Mutating a minibinder against a DUF1273 family protein

The target is a DUF1273 family protein from Clostridia.

Target sequence: MTEKRCCFAGHKDIYRDVRLQKFLYDKCEKLIIEKNVKFFWIGNYGSFDALAARTVRKLKEKYPYIKLELILPYITKSIRDYKEMFYKNYDTITIANMPEHTPVKFRILKCNQYMVDCFDYLIAYVNRSFGGAAKTLEYAKRKTKIKIFNFGSIFP

Starting binder sequence: MVKKEKELSNGEKLKVIADYDEKNPALIVYSSVKSPLPVETVKLTGEDGKEKVSFPFFPNGITIVKNKKLTEKELEKVAEQIAKKVDEKLK

The two are predicted to dock like this:
Amino acid sequence: MTEKRCCFAGHKDIYRDVRLQKFLYDKCEKLIIEKNVKFFWIGNYGSFDALAARTVRKLKEKYPYIKLELILPYITKSIRDYKEMFYKNYDTITIANMPEHTPVKFRILKCNQYMVDCFDYLIAYVNRSFGGAAKTLEYAKRKTKIKIFNFGSIFP
Amino acid sequence: MVKKEKELSNGEKLKVIADYDEKNPALIVYSSVKSPLPVETVKLTGEDGKEKVSFPFFPNGITIVKNKKLTEKELEKVAEQIAKKVDEKLK
């Protein structure tokens, strides 16, 4: 069975909700067990990404073969200054370079579209029509192969 | 450090540099392709059938994979597999 890949997209500022934590854990666990998801891609972009990363790390205690990957559209000062912390927290760190002279906001957008094009599952937290996560979700909805689970329609 | 350079079927040059971080054991892969290509999973499997390396490869970027130290021969195999997979995607 081919190992599957799951990515995340969510608003950088989310309301704290313990039900979201449980639903996220349960959905990720179901993908691991039932859909053979091995790779979880996580950006470093706000509180939903942080929640997703913590969730996957907790699941790694139970399923040590799954991989947590950090993907960034450019090298940040924090990566250079605190790389031991990033090595401790992730199995893989990828800096996805875009063509030279690509403006930063387009690098982030293109990186997210590229991930959507290449991944099997998207877990989203989008509850408003604007922002980078909303653009990523809209792009994903126009694709036929990625499966989408948007918790933003359930939580405020 | 292992370097591979290959001219792709679309005329672009692929440069793959694979190296190892001694302080924080990790495979470090740099590759440079300007054309957008799909993400590929790169795997190195031992003769016992067990996975030694597995990561999603981005054709234009730097990938740092936490991993036990790889030998120079193993780094060469990773770089060669990447170059082969990239060129196959351009067919």
């Amino acid at each position: 069975m081919t190992e599957k890949r799951c990515c995340f997209a969510g608003h950088k500022d989310i309301y704290r909700d313990v039900r979201l934590q449980k639903f996220l854990y349960d959905k990720c666990e179901k993908l691991i067990i039932e859909k053979n998801v091995k790779f979880f891609w996580i950006g470093n972009y706000g509180s939903f990404d942080a929640l997703a990363a913590r969730t996957v790390r907790k699941l790694k205690e139970k399923y040590p073969y799954i991989k947590l990957e950090l993907i960034l559209p450019y090298i940040t000062k924090s990566i250079r200054d605190y790389k031991e912390m990033f090595y401790k927290n992730y199995d893989t760190i990828t800096i996805a370079n875009m063509p030279e002279h690509t403006p930063v906001k387009f690098r982030i957008l293109k990186c997210n579209q590229y991930m959507v094009d290449c991944f099997d599952y998207l877990i989203a937290y989008v509850n408003r029509s604007f922002g980078g996560a909303a653009k990523t979700l809209e792009y994903a909805k126009r694709k036929t192969k990625i499966k989408i689970f948007n918790f933003g329609s359930i939580f405020p | 450090m292992v370097k591979k350079e290959k001219e792709l079927s679309n005329g672009e040059k692929l440069k793959v540099i694979a190296d190892y971080d001694e302080k924080n054991p990790a495979l470090i892969v740099y590759s440079s392709v300007k054309s957008p290509l799909p993400v590929e999973t790169v795997k190195l499997t031992g003769e016992d059938g067990k996975e030694k390396v597995s990561f999603p490869f981005f054709p234009n970027g730097i990938t740092i994979v936490k991993n036990k130290k790889l030998t120079e021969k193993e780094l060469e195999k990773v770089a060669e597999q990447i170059a082969k997979k990239v060129d196959e995607k351009l067919k």

Nothing here is measured: every structure and every effect on binding is a computed prediction.

Step 1 mutates the starting binder with K23->R, L37->F, V39->R and P56->R, and the variant is predicted to bind much more weakly. It has no reliable placement on the target. Beforehand, binder V39 rests against target C118 and binder P56 against target F39. Arginine may suit these nonpolar contacts poorly, but the mutations cannot be judged separately. The starting design remains the incumbent, the best so far and the basis for the next step.

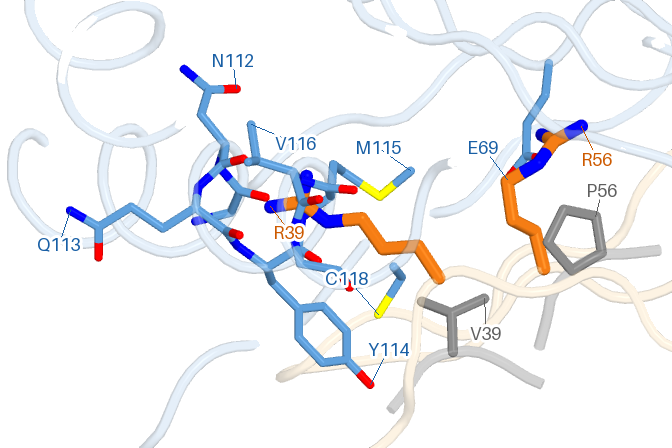
V39->R and P56->R laid onto the earlier pose near target E69, Y114 and C118, with old side chains gray, new ones orange and target residues blue. Throughout, dashed lines are the polar contacts of just the one model drawn; a bond that most other predictions lack is treated as absent in the text.

Step 2, E51->L with I64->L, is predicted to bind much worse. Binder E51 had formed a salt bridge with target K38, which leucine cannot do, and binder I64 had leaned on target Y87 while pairing backbones with target I93. The new pose is too uncertain to show which mutation matters.

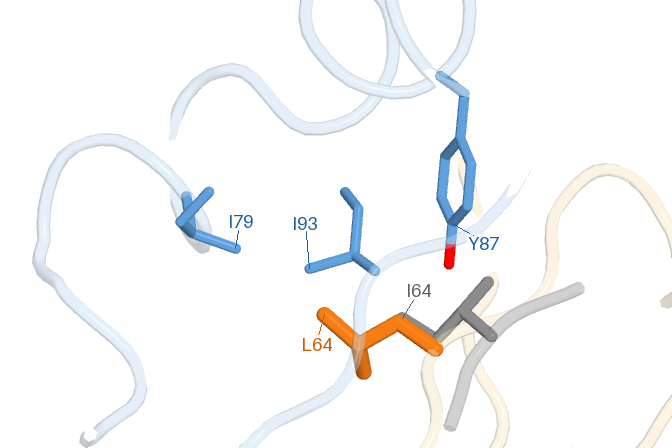
I64->L beside target I79, Y87 and I93.

Step 3 combines P36->F, L37->I, F55->L and F58->I, and is predicted to bind more tightly. The binder's new F36 lies against target Y114, where proline had no steady contact. Binder I64 leaves target Y87 for I79 and K83, and binder I62 also reaches target I79. These gains apparently outweigh the losses: binder I37 lacks the former backbone hydrogen bond to target Y114, and I58 only grazes Y114, whereas F58 had nestled among target I71, T94, Y114 and M115. All four mutations pass into the new incumbent.

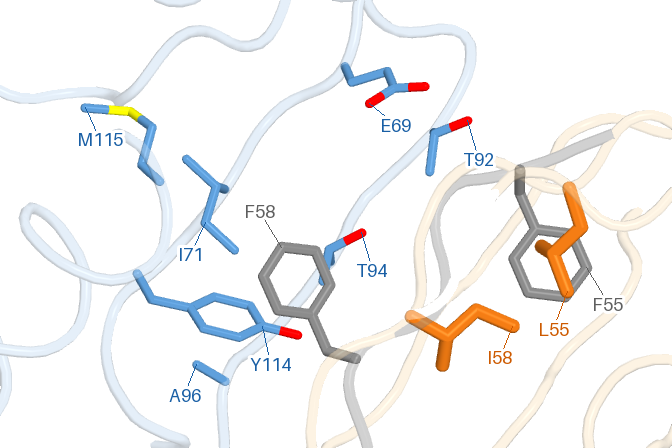
F58->I and F55->L near target I71, T92, T94, Y114 and M115.

Step 4 makes T41->E, F57->L, N60->Y and T63->W, and predicted binding is much weaker. Binder position 41 trades a hydrogen bond to target R5 for a negative charge near target E3, and binder Y60 touches target N97 without the earlier backbone pairing. Repulsion and lost pairing may cost more than binder W63 gains by covering target T92 and T94.

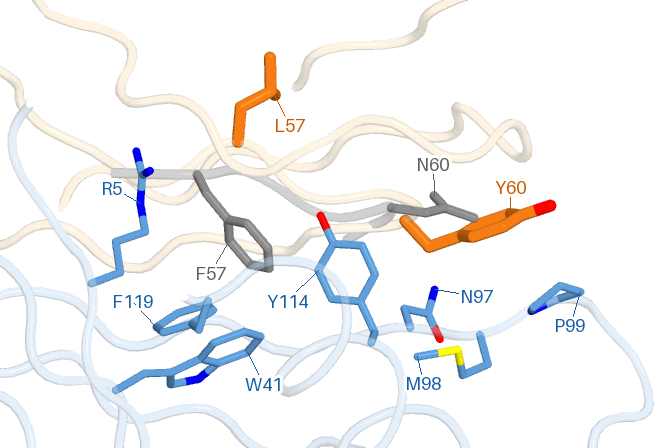
N60->Y and F57->L with target W41, N97 and Y114.

In step 5, P25->N and L55->F give a design predicted to bind much worse. Binder position 25 loses its backbone hydrogen bond to target Y87, while binder F55 merely brushes target F39 and T92. The salt bridge from binder D21 to target K83 disappears, as does the packing of binder I62 and I64 against target I79.

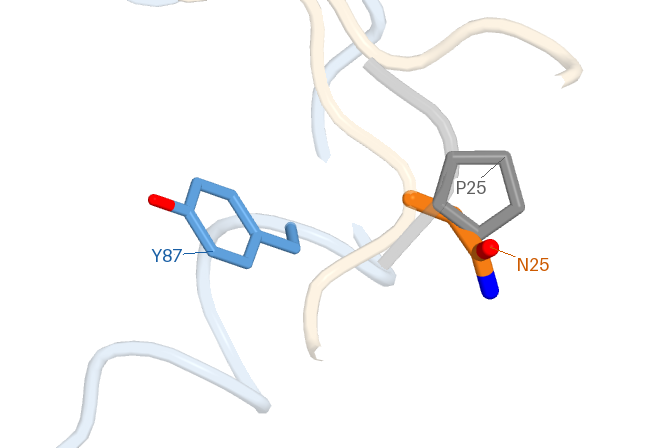
P25->N beside target Y87.

Step 6 tries P25->N alone, and it too is predicted to bind much more weakly. The same contacts with target Y87, K83 and I79 go, despite a new salt bridge from binder K23 to target E84. Proline's rigid ring probably holds this binder loop in a shape that fits the target helix.

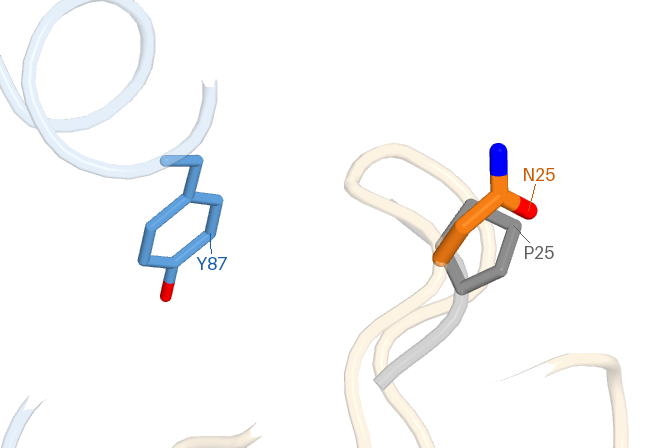
The single mutation P25->N with target Y87.

Step 7 pairs E40->Q with P56->L and is predicted to bind worse. Binder position 40 loses only a glancing contact with target R5. Binder P56 had sat against target F39, E69 and T92, whereas leucine meets target R5, F39 and W41. Farther away, the salt bridge to target K83 and the packing against target I79 are lost again, which may explain the decline.

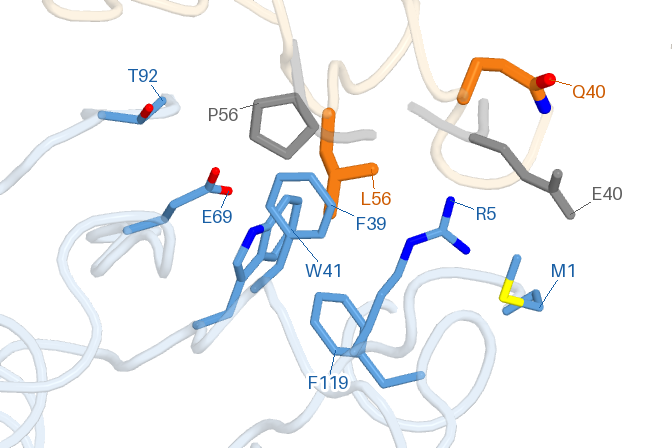
P56->L and E40->Q among target R5, F39, W41, E69 and T92.

Step 8 introduces P25->A, G61->K, I64->V and K66->P, and predicted binding is far worse. The binder shifts, and its positions 64 and 66 lose their backbone pairing with target I93 and D91. Proline has no amide hydrogen to donate and generally disrupts strands, so K66->P is a plausible cause, though the loop proline is removed at the same time.

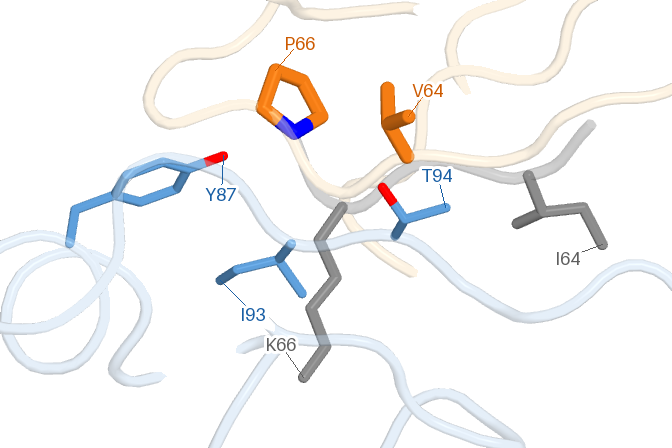
I64->V and K66->P near target Y87, I93 and T94, with the old binder laid onto the new pose.

Step 9 is P56->L by itself, predicted to bind much more weakly. The leucine reaches target R5, W41 and F119 but gives up proline's contacts with target F39, E69 and T92. The losses at target K83 and I79 recur, suggesting that in this background the larger side chain unsettles the rest of the interface.

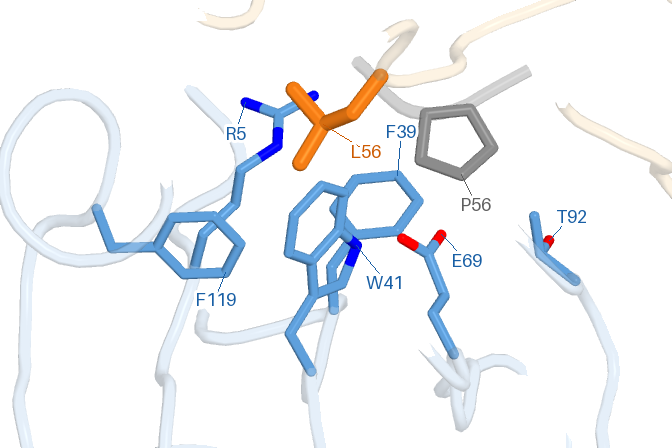
P56->L among target R5, F39, W41, E69, T92 and F119.

With E40->M, T41->Y, N60->L and I64->L, step 10 is predicted to bind much worse. In the incumbent, binder T41 hydrogen-bonds to target R5, and binder N60 and I64 pair with the backbone of target N97 and I93. No dependable pose emerges for the variant, so the fate of those bonds is unknown.

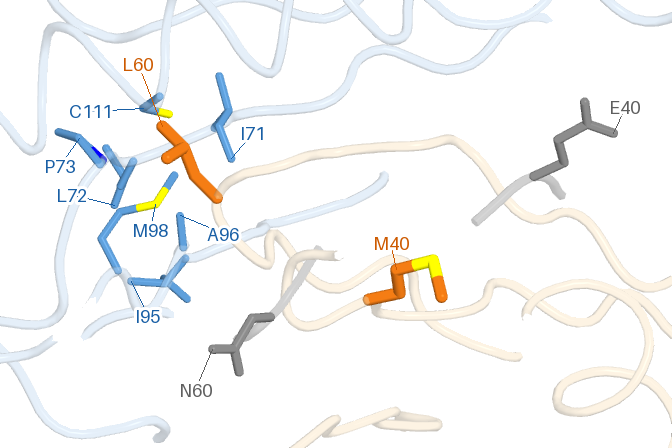
N60->L and E40->M laid onto the earlier pose, with target I71, I95, A96 and M98.

Step 11 makes D21->L, E51->Q, F57->Y and V65->A, and is predicted to bind far more weakly. Leucine at binder position 21 cannot keep the salt bridge to target K83, and the other three positions had little contact to lose. That points toward D21->L, but only tentatively, since the variant's placement is unresolved.

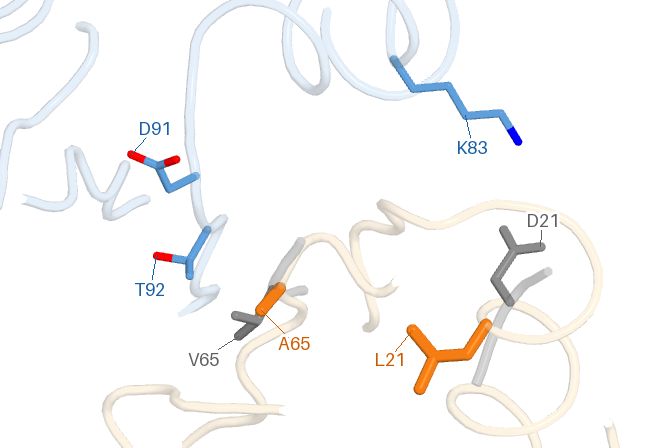
V65->A and D21->L near target K83, D91 and T92.

Step 12 brings F36->I, E40->S, K43->R and I64->L, and predicted binding is much worse. Binder I36 still meets target Y114, and binder R43 keeps the salt bridge to target E3. Binder L64 retains its backbone pairing but no longer fits against target I79 and K83. Isoleucine, branched close to the backbone, may suit this strand better: all three variants with I64->L fare badly, although none isolates it.

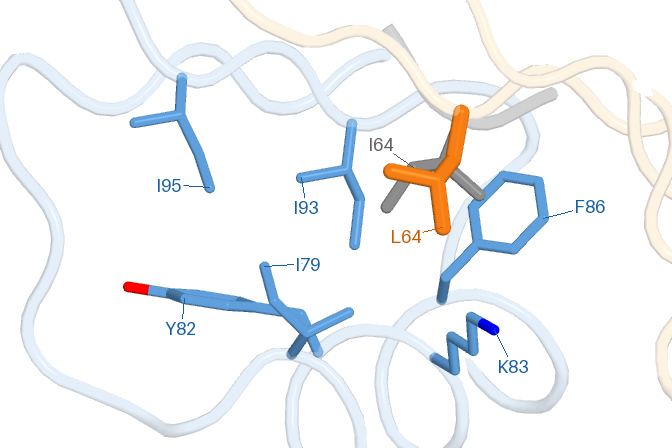
I64->L among target I79, K83, I93 and I95.

Step 13 joins L55->F and P56->L, and the pair is predicted to bind better. Binder L56 now contacts target R5, F39, W41, E69 and F119 together and adds a backbone hydrogen bond to E69, while the contacts at target I79 and K83 survive. Binder E51 also gains a salt bridge to target K67. Binder F55 only skims the target, yet it is the sole difference from step 9, so it presumably helps seat the leucine in this largely aromatic patch. The double mutant becomes the incumbent.

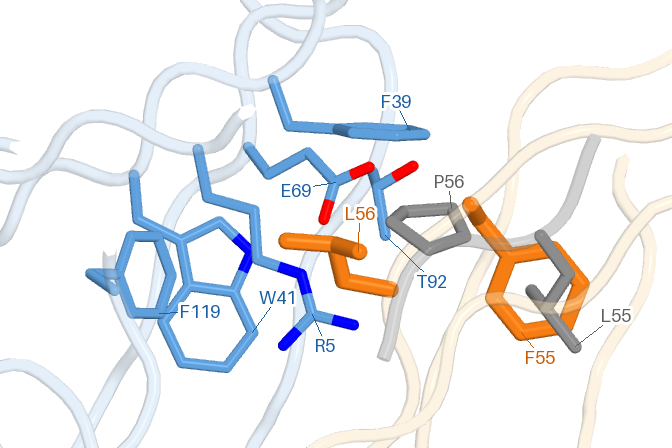
P56->L and L55->F with target R5, F39, W41, E69, T92 and F119.

Step 14, F55->M, is predicted to bind more weakly. Methionine keeps faint contact with target F39 and E69 but not T92, and the salt bridge from binder E51 to target K67 breaks. This fits a supporting role for the rigid ring that a flexible side chain fills less well.

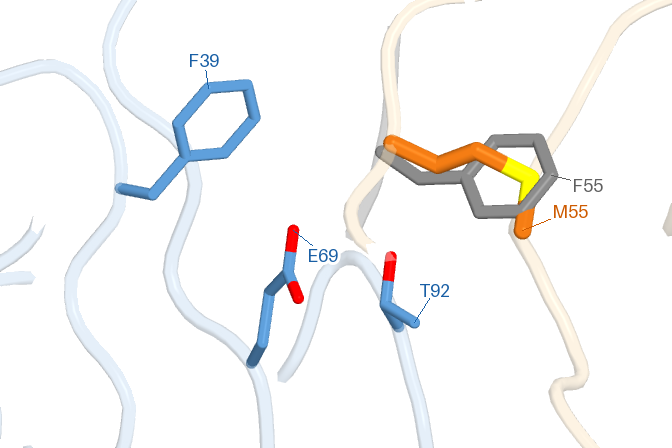
F55->M near target F39, E69 and T92.

Step 15 makes L56->R, and predicted binding is much weaker. Arginine loses leucine's contacts with target W41, E69 and F119 and puts a positive charge beside target R5, whose hydrogen bonds to binder V39 and T41 vanish. Repulsion and poorer nonpolar packing are the likely reasons.

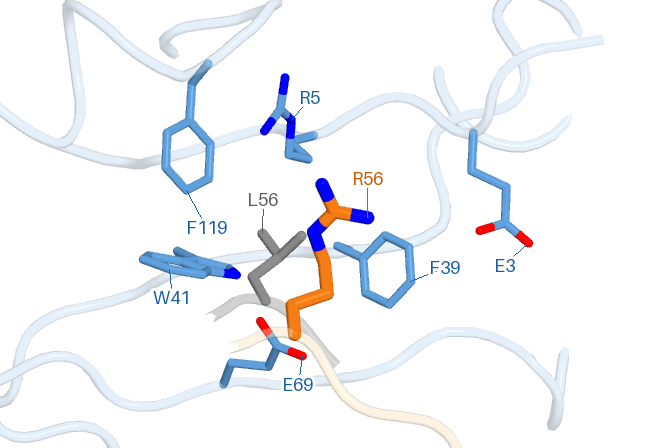
L56->R among target R5, F39, W41, E69 and F119.

Step 16, K66->S, leaves predicted binding about the same. Serine preserves the backbone pairing with target D91 and the contacts with target Y87, and adds hydrogen bonds to the backbone of target Y90 and D91. Lysine's length and charge thus seem dispensable. The incumbent keeps K66.

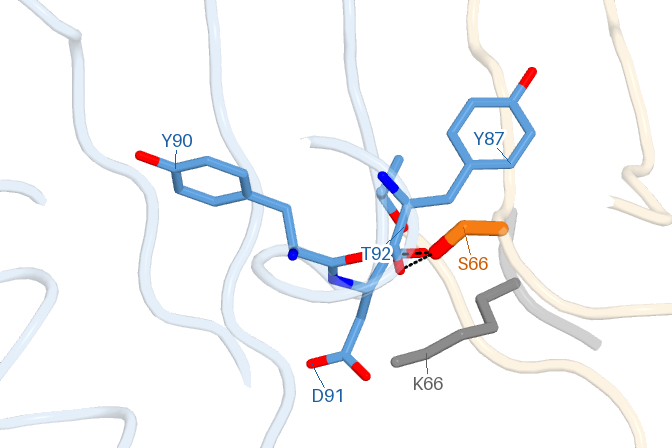
K66->S beside target Y87, Y90 and D91.

Step 17 combines K23->Q and I58->V, and is predicted to bind about as tightly as the incumbent. Binder position 23 has no steady contact either way, and binder V58 touches target W41, T94 and Y114 just as isoleucine does, so the missing methyl group appears unimportant. Neither mutation is kept.

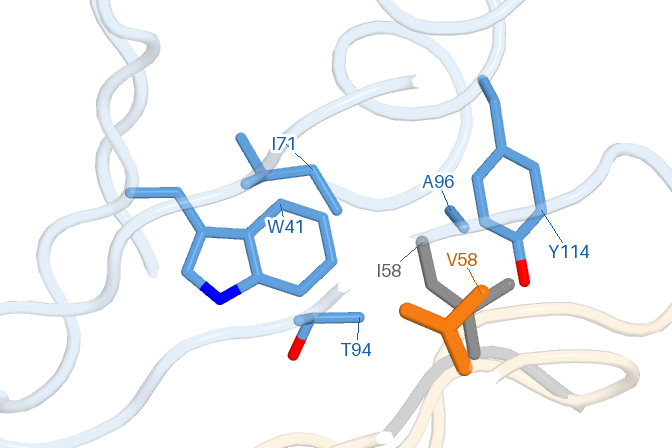
I58->V near target W41, T94 and Y114.

Step 18, I62->L, is predicted to bind more tightly. Leucine keeps the contact with target I79 and the backbone pairing with target I95, and now also packs against I95. Binder I28 reaches target I79, while binder D19 and N24 gain a salt bridge and a backbone hydrogen bond, respectively, to target K83. Branching farther from the backbone seems to fit this hydrophobic spot better, and the mutation is kept.

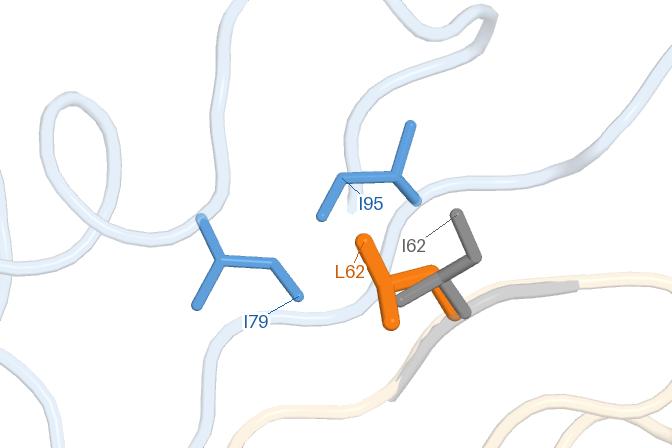
I62->L beside target I79 and I95.

The best design is that of step 18, predicted to bind much more tightly than the start. It carries P36->F, L37->I, P56->L, F58->I and I62->L, with position 55 back to its original phenylalanine.

Final binder sequence: MVKKEKELSNGEKLKVIADYDEKNPALIVYSSVKSFIPVETVKLTGEDGKEKVSFLFIPNGLTIVKNKKLTEKELEKVAEQIAKKVDEKLK

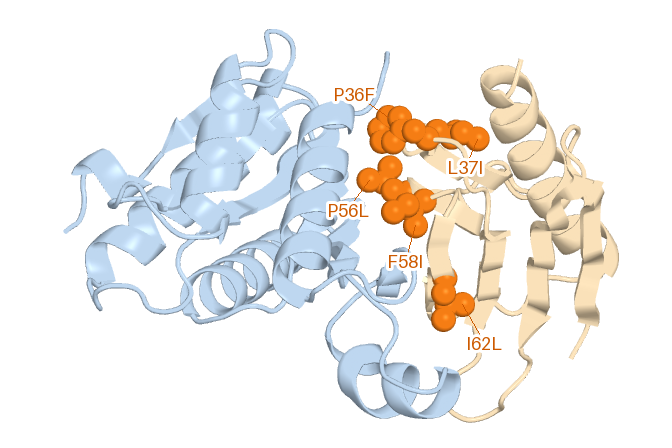
The whole final complex, with the target pale blue, the binder pale orange and side chains that differ from the start as orange spheres.

The predictions favor a binder strand whose positions 60, 62, 64 and 66 pair with the backbone of target N97, I95, I93 and D91. Leucine at 62 and probably isoleucine at 64 suit the surface around target I79, while 66 accepts lysine or serine. They also favor binder L56 against target F39, W41 and F119, provided binder F55 accompanies it. Near target Y114, the preferred designs have phenylalanine at binder position 36 and isoleucine or valine at 58. Around these nonpolar contacts, they keep binder P25 by target Y87, binder D19 and D21 by target K83, and binder T41 and K43 by target R5 and E3.

The predictions argue against arginine at binder position 56, asparagine at 25 and methionine at 55. Less certainly, because these appear only alongside other mutations, they also disfavor an acid at binder position 41, proline in the pairing strand and loss of the charge at 21.